Biochemist: Which surface does the binder cover? The target is a pentatricopeptide repeat-containing protein from fabids, possibly just one domain of it, and the binder is a 94-residue minibinder.

Target: MKSVYDLEPNIKHYGCMIDLLGRAGQLEEAEELVRSMPMRADIVIWGTLLAACRTHGNVEIGERAARSLAALEPSHGGSRVLLSNIYADAGRWEDVSVVRRVMQSQKTNRMPGCSGFVR

Starting binder: MSEEEREEILRRLREILERTVEKARERRGRGGPADLARIFARGIREGLRYLRRTLGEEDFERFGNAFMAVMFKALREALRELAREAEEEEEEEQ

Co-folded model of the target and the binder:
């Protein structure tokens, strides 16, 4: 039972593809693949794309990835930290302020625990 | 879904796989891992687009997952081959 459900080998394949494309700076290709997946991308997939967007300074794709991740887990603080960092790296301080306001709002409703430790 | 419909779908997916592999072989030695990843990502998306337009949601997930597994295996083989060539070059240069 556990080995059969040990745990979405196909989504790991997509994760590997997203990582490869992301490291190469092919972020539009990576996002298009995530959106073409036959199953809903999980926190790991969106997080991988978001991290690559930070590495390559891609604000537009990073914004979409962060919003998609937040839709999956509204209390996931790691995605908002990464998005805040993307904006900060780009010098977009008003956008940093907006993200911080959302993060503060989410803290009043956040789940206790380890969302920051997932990535 | 009829058996004929199933066989046609598998035939179309096989054609996409074969075309993708051929493109990867034509690019060998000229591109790196990024070029291979792009080639396979485009092939994967082509197959997924076909499946999405042809199948209901549950069948799309099933066929898409099987197709992805096959495409990813082919990509991993291509990437392993590329890595082996790079290792050989580094050993010769040292």
């Amino acid at each position: 039972m556990k080995s059969v459900y040990d745990l979405e080998p196909n989504i790991k394949h997509y994760g590997c593809m997203i990582d490869l494309l992301g490291r190469a700076g092919q972020l539009e290709e990576a996002e298009e693949l995530v959106r073409s997946m036959p199953m809903r991308a999980d926190i790991v997939i969106w997080g991988t794309l978001l991290a690559a967007c930070r590495t390559h300074g891609n604000v537009e794709i990073g914004e979409r990835a962060a919003r998609s991740l937040a839709a999956l887990e509204p209390s996931h603080g790691g995605s908002r930290v990464l998005l805040s960092n993307i904006y900060a790296d780009a010098g977009r301080w008003e956008d940093v302020s907006v993200v911080r306001r959302v993060m503060q709002s989410q803290k009043t409703n956040r789940m206790p625990g380890c969302s920051g430790f997932v990535r | 879904m009829s058996e004929e419909e199933r066989e046609e779908i598998l035939r179309r997916l096989r054609e996409i796989l074969e075309r993708t592999v051929e493109k990867a072989r034509e690019r060998r030695g000229r591109g790196g891992p990024a070029d291979l990843a792009r080639i396979f990502a485009r092939g994967i998306r082509e197959g997924l687009r076909y499946l999405r337009r042809t199948l209901g949601e549950e069948d799309f997930e099933r066929f898409g997952n099987a197709f992805m597994a096959v495409m990813f295996k082919a990509l991993r083989e291509a990437l392993r081959e590329l890595a082996r060539e790079a290792e050989e070059e580094e050993e010769e240069e040292q």

Structural biologist: It covers a mostly helical face. The target's Y14, M17, L21 and L33 form a hydrophobic patch, bordered by N10 and H13, the acidic E29 and E32, and S36 leading into a loop at P38. The binder lays its second and third helices across it. All structures and binding effects here are computed, not measured.

Biochemist: Take the starting design as the current lead. Is the binder mutation R45I predicted to be an upgrade or a downgrade?

Structural biologist: A large downgrade. R45, on the second helix, forms salt bridges with the target's E29 and E32 and lies against L33 and S36. Isoleucine has neither the charge nor the reach, which probably explains why the mutant has no reliable modelled placement.

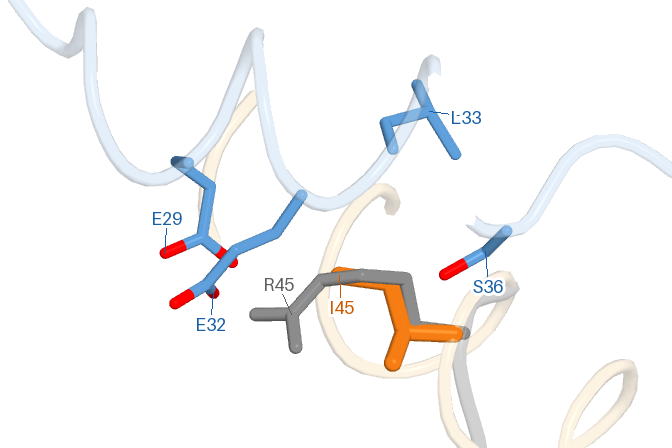
R45I overlaid on the earlier pose near E29, E32, L33 and S36, with the old side chain gray, the new one orange and target residues blue. These views use one predicted model apiece and draw its polar contacts as dashes; the text follows the consensus of the predictions, so the two can differ.

Biochemist: Is the I44Y mutant expected to be a poorer binder than the current lead?

Structural biologist: Yes, far poorer. I44, also on the second helix, rests against the target's L33. With tyrosine the complex becomes uncertain, perhaps because a long ring with a polar tip fits badly on this hydrophobic patch.

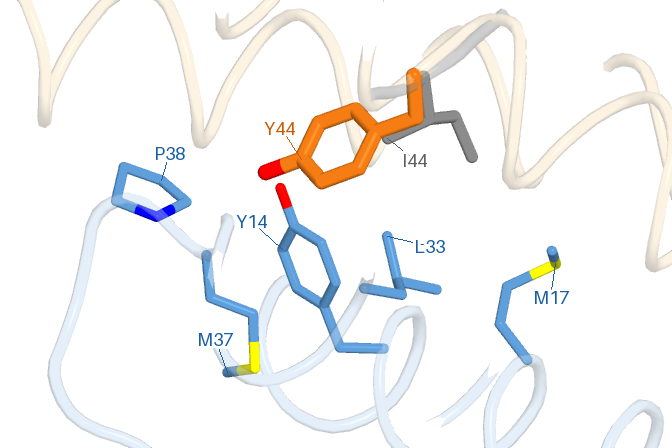
I44Y overlaid on the earlier pose, with the target's Y14, M17, L33, M37 and P38.

Biochemist: Is the interaction likely to be reinforced by N65L?

Structural biologist: No, likely undermined, and severely. N65, on the third helix, sits against the target's N10, and the mutant finds no convincing binding arrangement. Leucine is similar in size but nonpolar, so I infer that this edge prefers a polar partner.

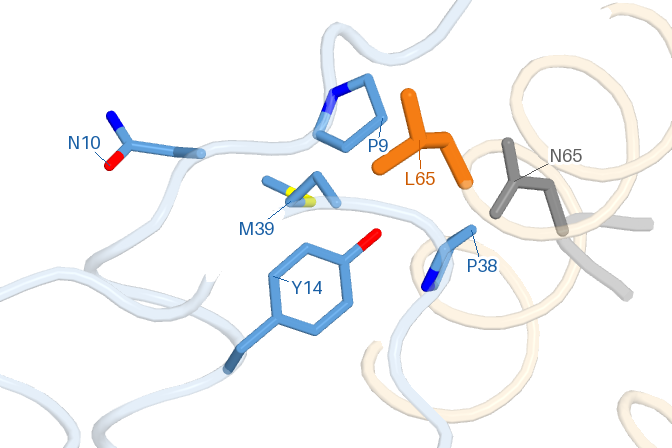
N65L beside the target's P9, N10, Y14, P38 and M39.

Biochemist: What is the predicted net effect of F40Q?

Structural biologist: A large net loss in binding. F40, on the second helix, only grazes the target's M17, yet with glutamine the docking is unreliable. So light a contact doesn't explain that. The ring may help hold the binder's own helices together.

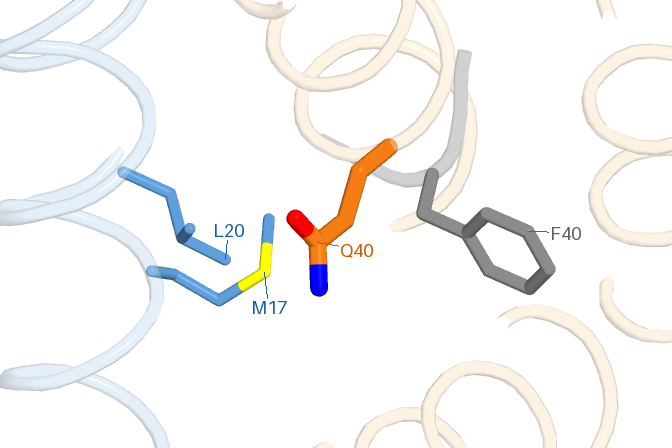
F40Q overlaid on the earlier pose, near the target's M17 and L20.

Biochemist: Does M68V weaken or strengthen predicted binding?

Structural biologist: It weakens it greatly. M68 reaches from the third helix to the target's H13 and Y14, whereas valine keeps only Y14. The binder's R45 also loses touch with S36, and its L48 with Y14. A short, branched side chain seems unable to fill the space methionine does.

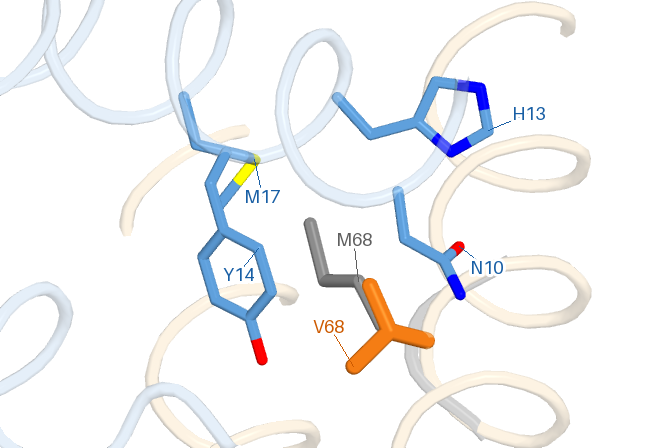
M68V among the target's N10, H13, Y14 and M17.

Biochemist: Can the R42N mutant out-bind the current lead in the predictions?

Structural biologist: No, it falls far short. R42, on the second helix, lies against the target's E29 and forms a salt bridge with it. The mutant has no dependable pose, plausibly because short, neutral asparagine cannot replace that charge pairing.

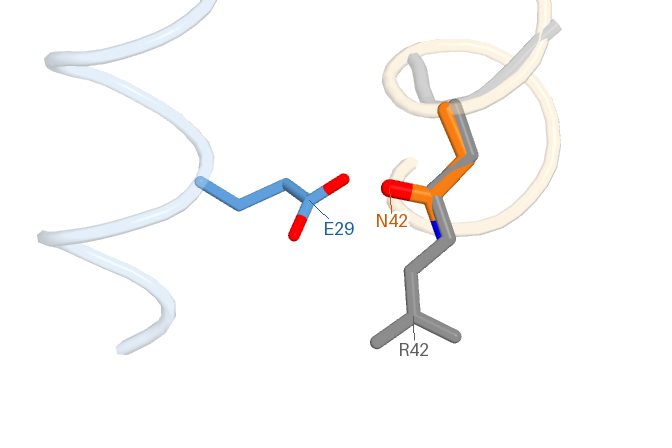
R42N overlaid on the earlier pose, opposite the target's E29.

Biochemist: Is E61N a predicted upgrade or downgrade?

Structural biologist: A downgrade. E61, on the third helix, brushes the target's loop at P38 and M39, while asparagine brushes only P38. Such faint contacts explain little, though asparagine is also less comfortable in a helix than glutamate. The starting design remains the current lead.

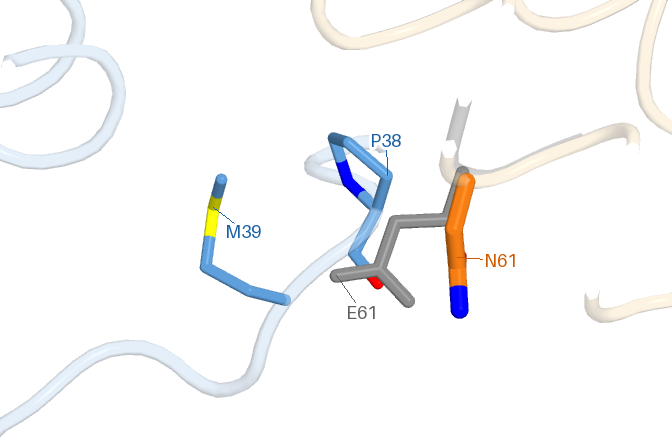
E61N next to the target's P38 and M39.

Biochemist: Is the F72Y mutant modelled as a poorer binder than the current lead?

Structural biologist: No, as a better one, and it becomes the current lead. F72, on the third helix, contacts the target's H13, C16 and M17; tyrosine keeps H13 and C16. The backbone of the binder's G64 gains a hydrogen bond to Y14, while its A37 comes away from L21 and its L48 from P38. The new hydroxyl shows no hydrogen bond to the target, so the benefit may come from a small resettling of the helices.

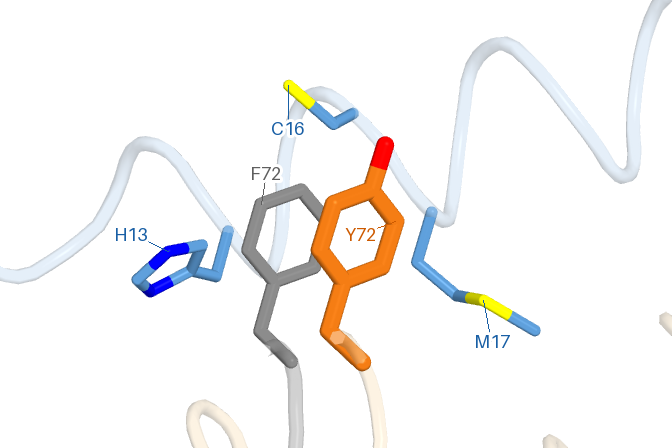
F72Y against the target's H13, C16 and M17.

Biochemist: With Y72 in place, is I44W likely to reinforce the interaction?

Structural biologist: No, it is likely to undermine it badly. I44 now only skims the target's L33, which might suggest spare room, but tryptophan leaves the binder without a credible placement. Together with the tyrosine mutant, that suggests the site cannot take a bulky ring.

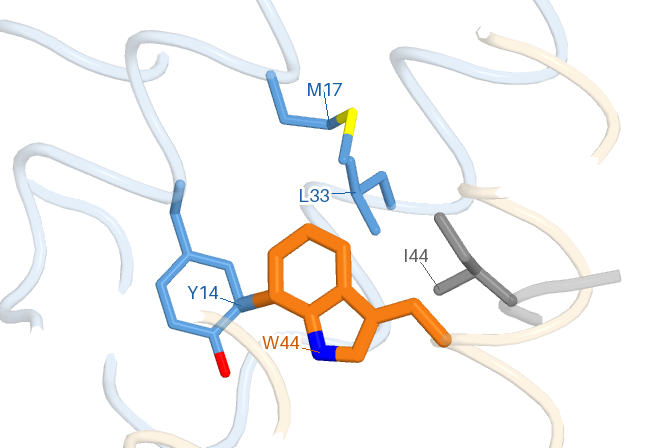
I44W beside the target's Y14, M17 and L33.

Biochemist: What net effect is expected from Y72Q?

Structural biologist: A large net loss in binding. The binder's Y72 lies against the target's H13 and C16, and with glutamine no trustworthy complex emerges. Glutamine can hydrogen bond too, so the missing ingredient is probably the broad aromatic face.

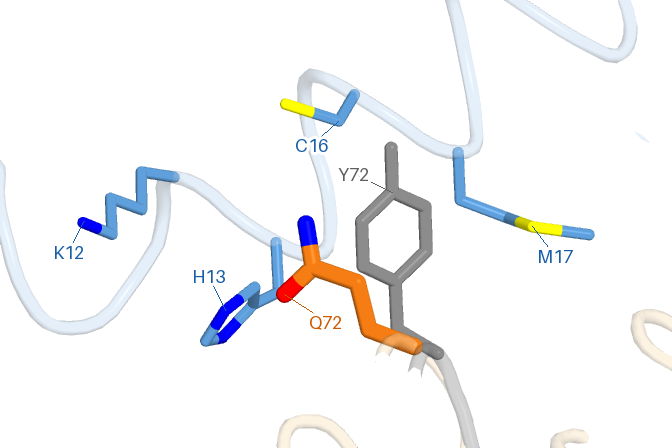
Y72Q overlaid on the earlier pose, with the target's K12, H13, C16 and M17.

Biochemist: Does M68K weaken or strengthen binding in the model?

Structural biologist: It weakens it sharply. In the current lead, M68 nestles among the target's H13, Y14 and M17, and the mutant's position on the target is uncertain. Lysine has the length that valine lacks, but probably brings a charge into a largely nonpolar site.

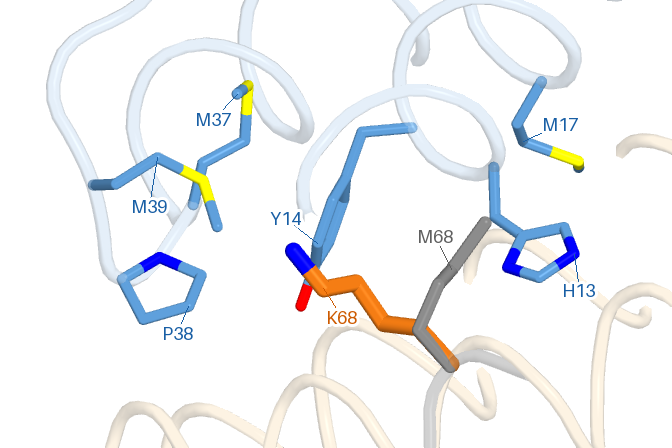
M68K overlaid on the earlier pose, with the target's H13, Y14, M17, M37, P38 and M39.

Biochemist: Can the L48N mutant be expected to out-bind the current lead?

Structural biologist: Yes, it can, and it takes over, carrying Y72 along. L48, on the second helix, merely rests on the target's S36. Asparagine keeps that contact and hydrogen bonds to Y14 and to both the side chain and backbone of S36. Satisfying these polar groups is the likely benefit.

The packing shifts too: the binder's A37 regains L21, its A41 moves from L21 to L33, and its I44 meets Y14. Backbone hydrogen bonds from its A34 to Q26 and its G64 to Y14 disappear.

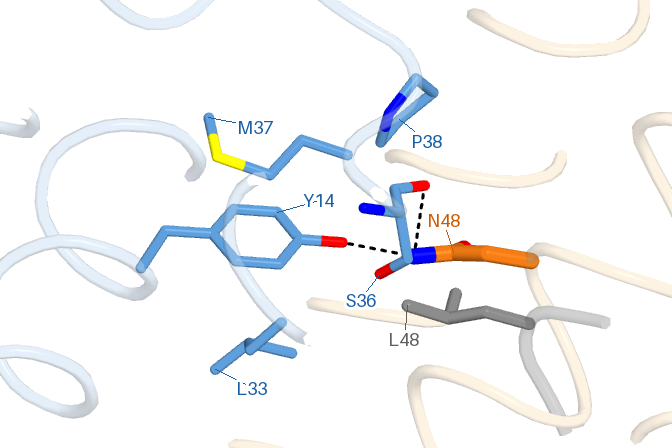
L48N among the target's Y14, L33, S36, M37 and P38.

Biochemist: Is R52K a predicted upgrade or downgrade from there?

Structural biologist: Neither; a sideways move, so R52 stays. This second-helix arginine touches the target's S36 and hydrogen bonds to the backbone of S36 and M37, whereas lysine makes no lasting contact. Those bonds may add little because water competes for them at the rim.

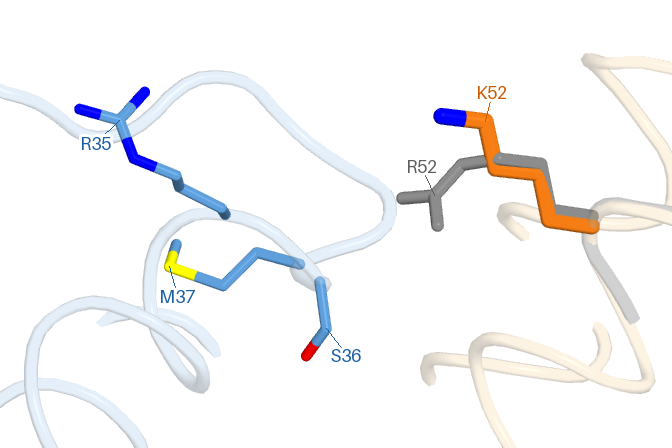
R52K near the target's R35, S36 and M37.

Biochemist: Now that N48 and Y72 are present, is the M68V mutant predicted to bind more poorly than the current lead?

Structural biologist: Yes, though the drop is milder than in the starting design. Valine retains methionine's contacts with the target's H13 and Y14, but the binder's A41 loses L33 and its R52 stops resting on S36. The shorter side chain may alter how the whole binder sits.

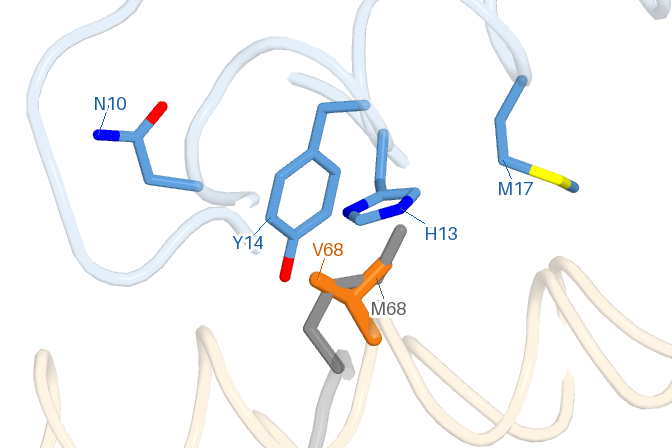
M68V with the target's N10, H13, Y14 and M17.

Biochemist: Is the interaction likely to be reinforced by Y72L?

Structural biologist: No, likely undermined. In the current lead, Y72 covers the target's H13, C16 and M17. Leucine misses C16, and the binder's A41 slips from L33 to L21. A nonpolar side chain apparently does part of the job, but covers less than the ring.

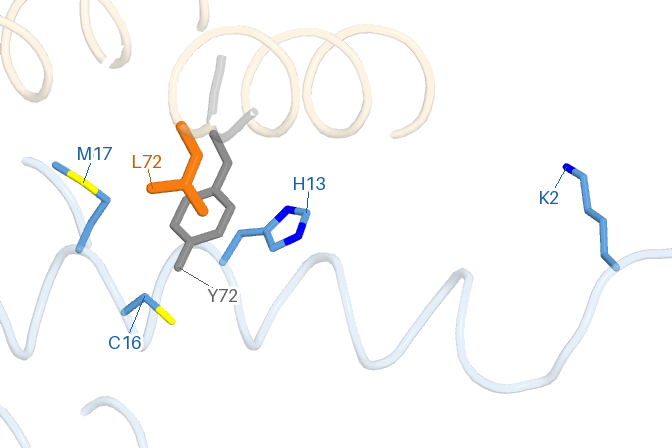
Y72L near the target's K2, H13, C16 and M17.

Biochemist: What is the computed net effect of E91R?

Structural biologist: Essentially no net effect, and E91 stays. It lies near the far end of the third helix, where neither glutamate nor arginine makes steady contact with the target. That is presumably why reversing the charge matters so little.

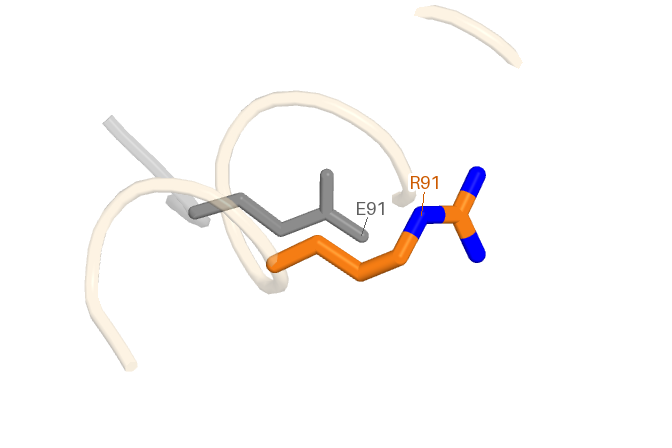
E91R, with no target residue close enough to be drawn.

Biochemist: Does N65E weaken or strengthen predicted binding?

Structural biologist: Neither; it's about steady, so N65 stays. The binder's N65 now touches the target's L7 and N10, and its backbone hydrogen bonds to N10. Glutamate keeps only the packing against N10. Compared with leucine, this suggests polarity matters more than the exact contacts, although the leucine mutant comes from the starting design.

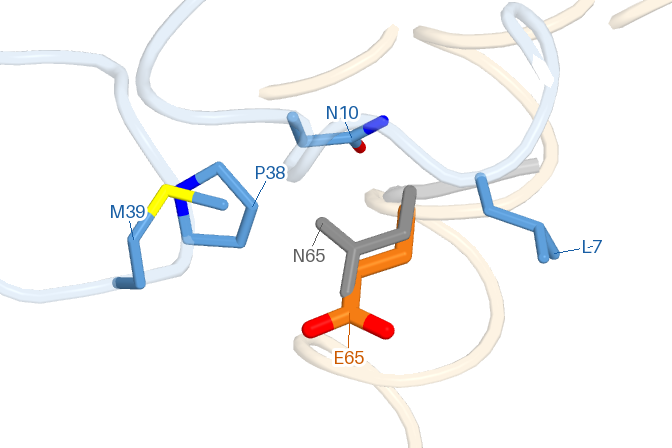
N65E beside the target's L7, N10, P38 and M39.

Biochemist: Which design comes out best overall?

Structural biologist: The one with F72Y and L48N. It is predicted to bind far better than the starting design, with a confidently modelled interface.

Final binder: MSEEEREEILRRLREILERTVEKARERRGRGGPADLARIFARGIREGNRYLRRTLGEEDFERFGNAFMAVMYKALREALRELAREAEEEEEEEQ

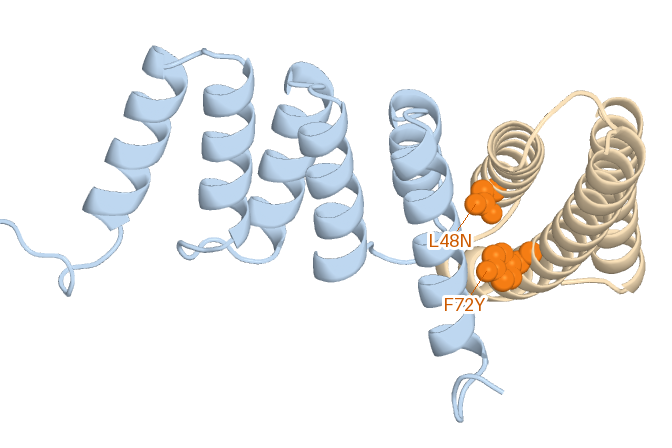
The final complex, with the target pale blue, the binder pale orange and the side chains that differ from the start as orange spheres.

Biochemist: So what does this target want from a binder?

Structural biologist: The predictions favor long, positive side chains at binder positions 42 and 45, facing the target's E29 and E32. Over the hydrophobic patch they favor compact isoleucine at 44, long, uncharged methionine at 68, and an aromatic ring at 72, with tyrosine ahead of phenylalanine. At 48 they prefer asparagine, which can hydrogen bond to the target's Y14 and S36. The binder's A37, R38, A41, F60 and L75 complete the interface, though no mutant probes them.

They also favor keeping F40 and E61, despite their faint contacts, and a polar residue at 65, while lysine at 52 and arginine at 91 are tolerated. They argue against short, neutral replacements for R42 or R45, large rings at 44, valine or lysine at 68, leucine at 65, and giving up the ring at 40 or 72.